Client: My target is tubulin-specific chaperone A from Orbiliaceae, a protein that helps tubulin fold.

The target sequence: MPPPSPLKIRTSSVTRLIKEEQSYHKELASQKARLQRMEDNNEDVYEIKQQKKVVVDTEQMIPAVQQKLELAVEALELQLELIEEETDEKKAAVLAVEEAKKIYEGQPSSVGNSLFTEAA

The starting 66-residue minibinder: HMTEEEKELAKIIIEILAEQIQILQEMVENPENITPYERREYIEQADFLEEYLVFVVELLEEEEEQ

Backbone model:
Amino acid sequence: MPPPSPLKIRTSSVTRLIKEEQSYHKELASQKARLQRMEDNNEDVYEIKQQKKVVVDTEQMIPAVQQKLELAVEALELQLELIEEETDEKKAAVLAVEEAKKIYEGQPSSVGNSLFTEAA
Amino acid sequence: HMTEEEKELAKIIIEILAEQIQILQEMVENPENITPYERREYIEQADFLEEYLVFVVELLEEEEEQ
């Protein structure tokens, strides 16, 4: 089986990191809701402390993955400057870059994420 | 300068790394049998393998440009 092209590899890296970042936002929302319920019910102090650590850990993952995403986009952009031919792979790479930049370039990202969640 | 043997090895490494990353991603996207902690470990493993994959790809690109 032939290896994937460098362009496809870098594009796949960007799309994987986008999914990773989105997943952490969903996890964080769920973890914060659980913490709020535990506090409202006056659950055990130790269990609340453990849930707070889970929330903090997930909060730290978001900027970390956004930094990795930014680096992956920079590498992909450098490669795209070398490509003149309009291929489907190039179009996919451009779209991935555009989507990724919404994540780390100063977004009201909560608003953008709300548009794709069930607002119910 | 890479020898022909080294270029062949690099292509094999790229295939293996790409396949391993795909396996890890499939496990991450199908979390029925893993804990959230294990899922994060798999994500981190995929991140490390991907950095190595990109490094090997860059080595081959430099050889083709020379």

What is the site like?

Consultant: It is a largely helical surface rich in charged residues, next to a proline-rich N-terminus. The binder meets it with two helices, the second making most of the contacts. All structures and binding outcomes here are computational estimates, not measurements. Each mutant is compared with the parent sequence, meaning the best design so far.

Client: How is binding affected by Glu61Gln?

Consultant: Negatively, in the prediction. This second-helix residue still rests on target Pro6, but its salt bridge to target Arg10 becomes a hydrogen bond, and binder Ala18 loses target Pro4. Giving up the charge pair may be the cost.

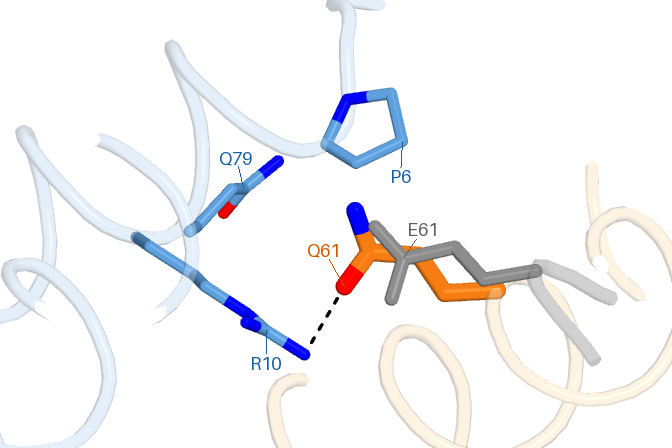
Glu61Gln, with the old side chain gray, the new one orange, and target Pro6, Arg10 and Gln79 blue. These views use one predicted model apiece and draw its polar contacts as dashes; only those that persist from model to model count as bonds in the text.

Client: Were the binder to carry Glu58Tyr, how would it fare?

Consultant: Likely worse than the parent sequence. Glu58, in the second helix, also pairs with target Arg10, whereas the neutral tyrosine only grazes it. That arginine seems to favor an acidic partner.

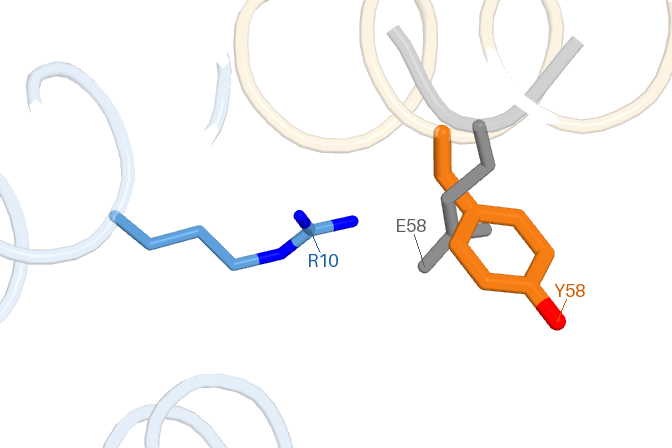
Glu58Tyr beside target Arg10.

Client: What do Arg39Lys, Arg40Lys, Ala46Val and Asp47Thr do to affinity?

Consultant: They are predicted to lower it, and the mutant cannot be placed reliably. In the parent's second helix, Arg40 forms salt bridges with target Glu27 and Asp57, and Asp47 with target Arg16 and Lys68. Disturbing these could matter, but no substitution is isolated.

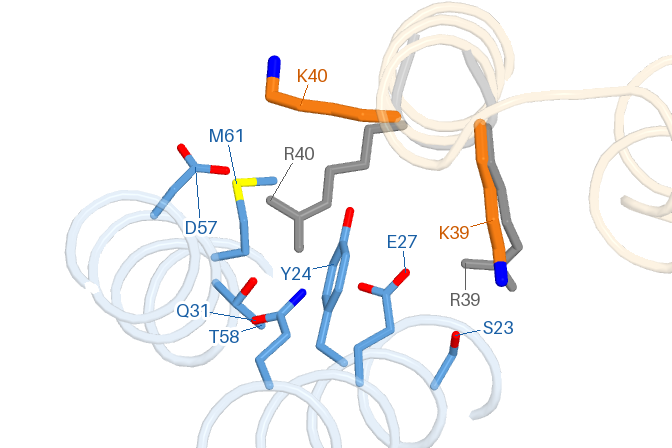
Arg40Lys and Arg39Lys laid onto the parent's pose, near target Ser23, Tyr24, Glu27 and Asp57.

Client: Do Lys11Val, Glu50Gly and Glu61Val impair binding?

Consultant: Yes, predicted binding is severely impaired, with no dependable pose. Binder Lys11 only skims target Pro3, but Glu50 bonds to target Ser13 and Arg16, and Glu61 to target Arg10. Removing both acids plausibly hurts, and glycine may also loosen the second helix.

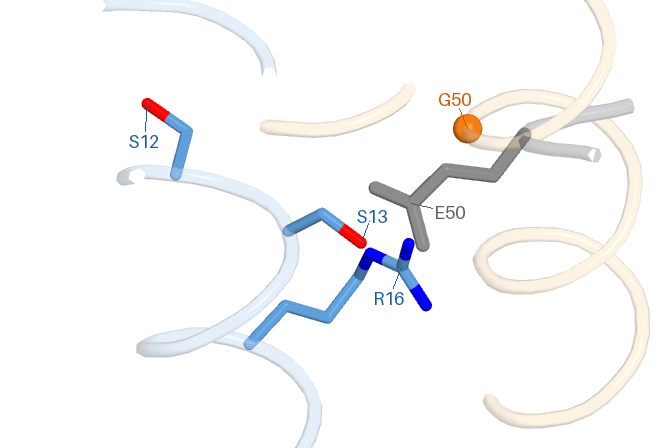
Glu50Gly with target Ser12, Ser13 and Arg16.

Client: How is binding affected by Glu15Leu, Ile21Trp, Asp47Asn and Leu53Gln?

Consultant: Very negatively, as modelled, and the binder's placement is uncertain. Both helices change. Asp47 loses the charge that suits target Arg16 and Lys68, and the leucine against target Ile9 turns polar, though blame cannot be apportioned.

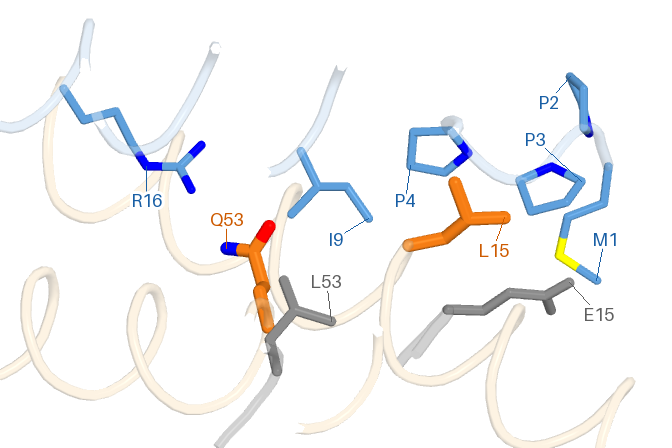
Glu15Leu and Leu53Gln near target Pro3, Pro4, Ile9 and Arg16.

Client: How would a mutant with Ala46Gln and Val57Phe fare?

Consultant: Likely worse than the parent sequence. These second-helix positions keep their respective target partners, Arg16 and Pro6, and the phenylalanine also reaches target Arg10, but binder Glu15 leaves target Pro3. The added bulk may disturb the fit.

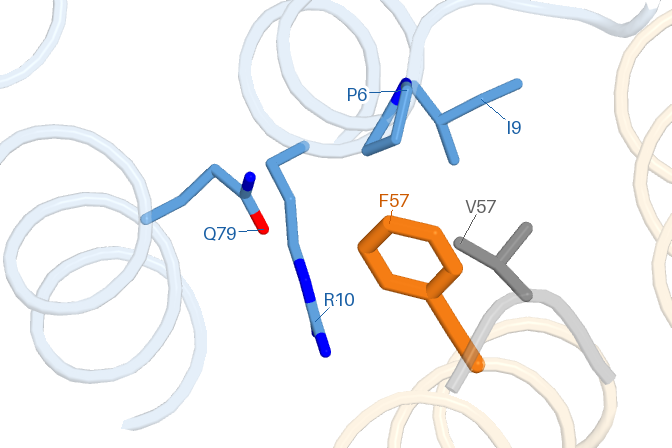
Val57Phe among target Pro6, Ile9, Arg10 and Gln79.

Client: What does Glu44Ile do to affinity?

Consultant: It raises predicted affinity and is carried forward. The second-helix glutamate just brushes target Met61, and isoleucine has no lasting target contact, so the contacts do not explain the gain.

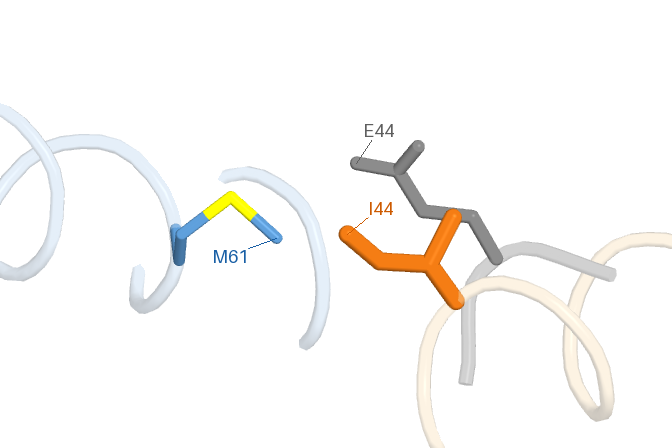
Glu44Ile near target Met61.

Client: Do Ala18Met and Gln45His impair binding?

Consultant: Yes, greatly, according to the prediction. Ala18, in the first helix, hardly reaches target Pro4, and Gln45, in the second, has no regular target partner. Without a trustworthy pose for the mutant, the cause stays open.

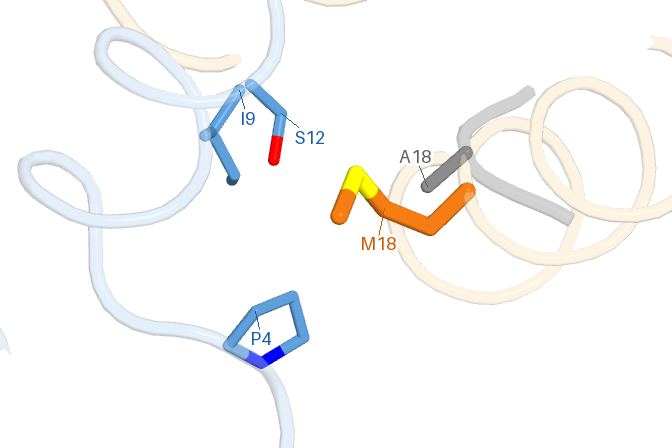
Ala18Met with target Pro4, Ile9 and Ser12.

Client: How is binding affected by Val28Thr and Arg39Gly?

Consultant: Positively, as computed, and both join the parent sequence. Unlike valine, the first-helix threonine lies against target Glu20 and hydrogen-bonds to it. Gly39 gives up arginine's hydrogen bond to target Ser23. The binder shifts: its Glu29 backbone now bonds to that serine, and its loop residue Pro31 settles on target Ser23 and Tyr24. Some contacts go, including Glu29's salt bridge to target Lys19. A new hydroxyl and less bulk may together allow a better seating.

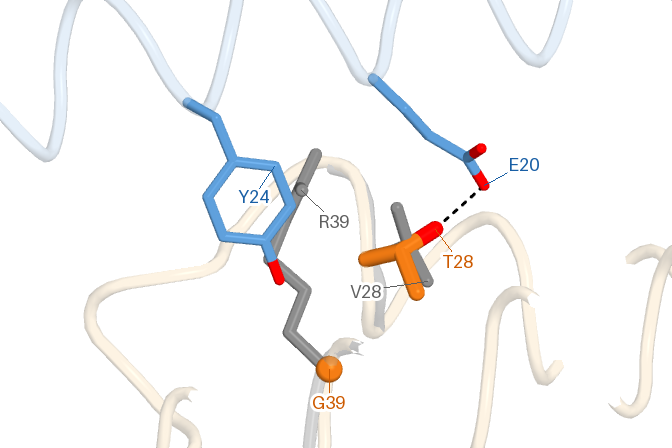
Val28Thr and Arg39Gly near target Glu20 and Tyr24, with the old binder laid onto the new pose.

Client: Were the binder to carry Glu41Phe, how would it fare?

Consultant: Likely worse than the parent sequence. Neither side chain at this second-helix position engages the target consistently, so the contacts offer no reason.

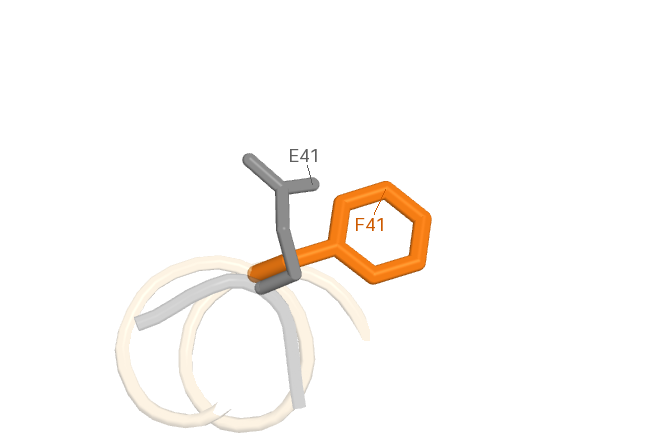
Glu41Phe, with no target residue close enough to draw.

Client: What do Thr28Val, Gly39Arg and Ala46Leu do to affinity?

Consultant: They lower predicted affinity sharply. Val28 loses target Glu20, and Arg39 reclaims target Ser23 while binder Glu29 and Pro31 let go of it. Leu46 touches target Arg16, as alanine does. Undoing the contacts around the loop probably matters, though the larger leucine may contribute.

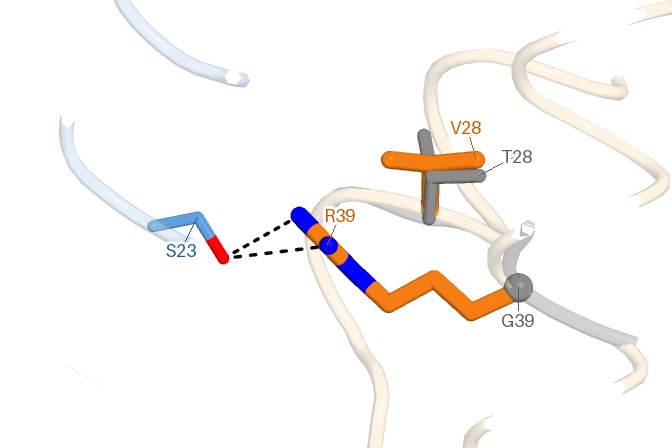
Thr28Val and Gly39Arg near target Ser23, with the old binder laid onto the new pose.

Client: Do Pro31Phe, Gly39Leu and Arg40Phe impair binding?

Consultant: Yes, a large loss is predicted, and no convincing pose emerges. In the parent, Pro31 nestles against target Ser23, Tyr24 and Glu27, and Arg40 against target Met61. Three bulky hydrophobic replacements may crowd this region or reshape the loop.

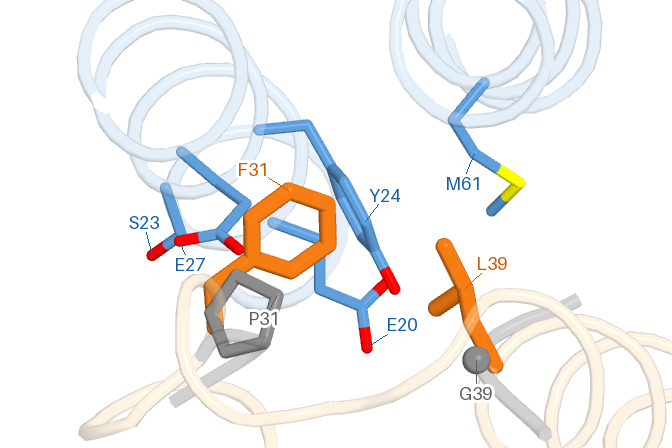
Pro31Phe and Gly39Leu laid onto the parent's pose, near target Ser23, Tyr24, Glu27 and Met61.

Client: How is binding affected by Asn30His, Gln45His, Glu61Gln and Glu65Ala?

Consultant: Positively, in the prediction, so all four are kept. Among these loop and second-helix positions, only 61 holds a target contact, with Pro6 both before and after, leaving the gain unexplained. In this parent Glu61 has no salt bridge to lose, which may be why glutamine is now acceptable.

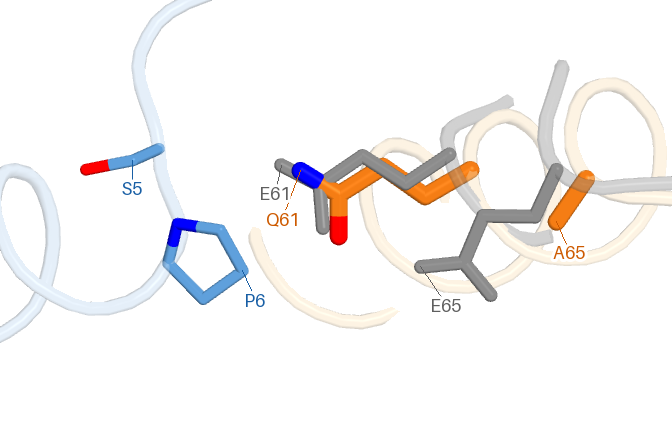
Glu61Gln and Glu65Ala near target Ser5 and Pro6.

Client: How would the binder fare with Pro36Ala, Gly39Arg, Leu59Tyr and Gln61Glu?

Consultant: Likely far worse than the parent sequence. With these second-helix substitutions the binder moves. Ala36 loses proline's contact with target Asp57, and Tyr59 finds no partner. Arg39 again takes target Ser23, while the hydrogen bonds from binder Thr28 and Glu29 disappear. Regained salt bridges, from Glu61 to target Arg10 and Arg40 to target Glu27, apparently cannot compensate.

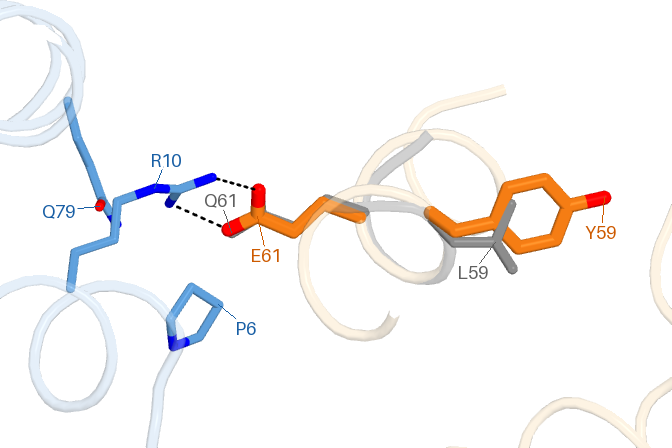
Gln61Glu and Leu59Tyr near target Pro6, Arg10 and Gln79, with the old binder laid onto the new pose.

Client: What do Glu15Lys, Leu17Ile and Ala18Met do to affinity?

Consultant: They raise computed affinity, and all three first-helix substitutions stay. Positions 15 and 17 have no stable target contact either way, but methionine reaches target Pro4 where alanine falls short. That nonpolar contact may help. Ala18Met also appears in an earlier, much poorer mutant, so context seems to matter.

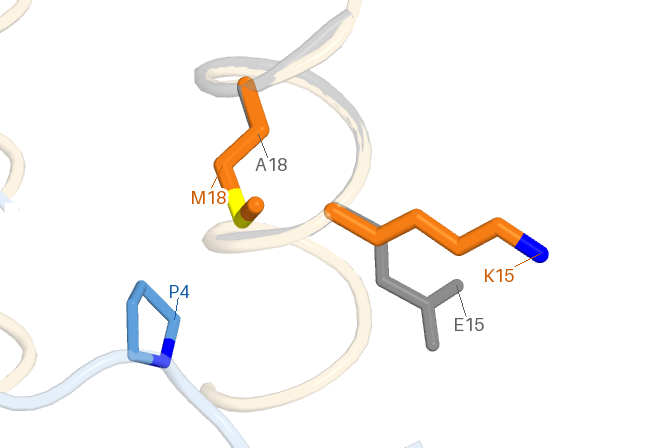
Ala18Met and Glu15Lys near target Pro4.

Client: Do Met27Ile and Ile44Ser impair binding?

Consultant: No, they improve predicted binding and are retained. Ile44 only grazes target Lys68, whereas serine's hydroxyl hydrogen-bonds to it. That is a plausible source of the gain, although first-helix Ile27, which stays off the target, could help indirectly.

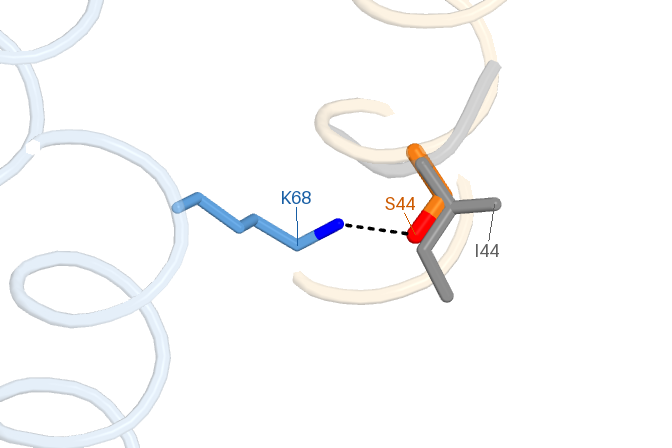
Ile44Ser beside target Lys68.

Client: How is binding affected by Gln25Lys?

Consultant: It isn't, really, in the prediction, and the parent sequence stands. Both side chains lean from the first helix onto target Arg16, suggesting that this contact tolerates the added charge.

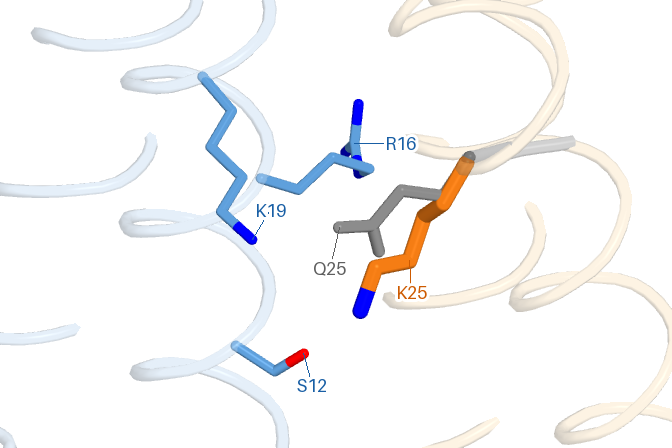
Gln25Lys with target Ser12, Arg16 and Lys19.

Client: Were the binder to carry Thr28Tyr, Glu32Lys and Glu50Thr, how would it fare?

Consultant: Likely far worse than the parent sequence. Tyr28 hydrogen-bonds to target Arg16 instead of Glu20, and Lys32 removes a loop acid lying near target Glu27. Thr50 loses target Ser13 and makes only a hydrogen bond to target Arg16, which also loses binder Asp47. Breaking both salt bridges to that arginine probably outweighs any eased repulsion.

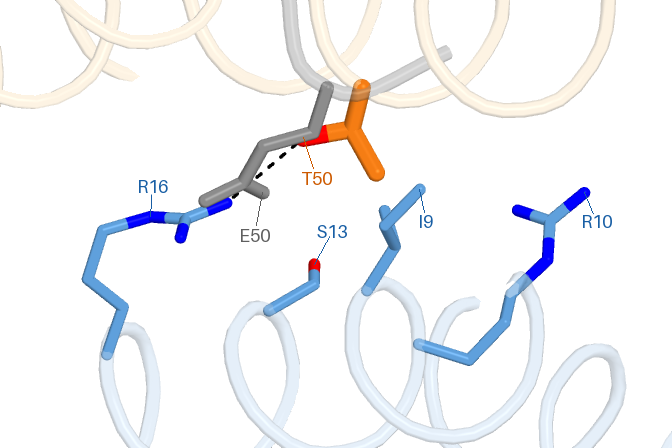
Glu50Thr among target Ile9, Arg10, Ser13 and Arg16.

Client: Which design is best overall?

Consultant: The one carrying Glu15Lys, Leu17Ile, Ala18Met, Met27Ile, Val28Thr, Asn30His, Arg39Gly, Glu44Ser, Gln45His, Glu61Gln and Glu65Ala. It is predicted to bind far better than the start, with a confidently modelled interface.

Its sequence: HMTEEEKELAKIIIKIIMEQIQILQEITEHPENITPYEGREYISHADFLEEYLVFVVELLQEEEAQ

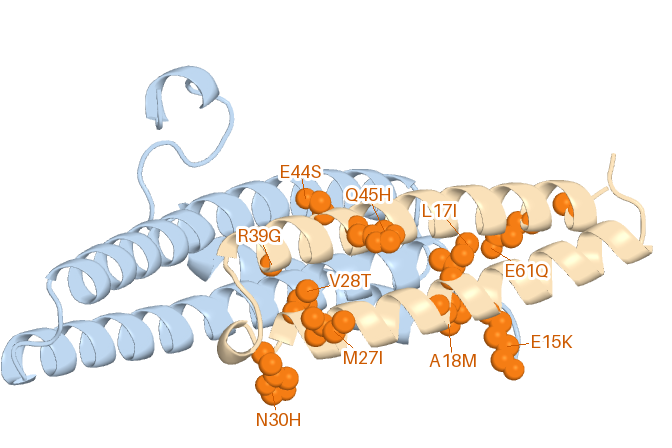
The final complex, with the target pale blue, the binder pale orange and side chains that differ from the start as orange spheres.

Client: So what does this target want from a binder?

Consultant: The predictions favor an acidic center on the second helix: Asp47 facing target Arg16 and Lys68, Glu50 facing target Ser13 and Arg16, and Glu51 facing target Arg10. Beside them, Ser44 offers a small hydrogen-bonding partner to target Lys68. Nonpolar binder residues Ile14, Met18, Leu53, Val54 and Val57 cover the target's N-terminal prolines and Ile9.

Around the binder's loop, they favor Thr28 together with Gly39, an arrangement that puts a hydroxyl on target Glu20, the Glu29 backbone on target Ser23, and Pro31 against target Tyr24.

They disfavor mutants that remove the acids at binder positions 47 or 50, restore arginine at 39, enlarge Ala46, or put bulky hydrophobics around the loop. Those warnings come from combined substitutions, so each is an inference about the individual position.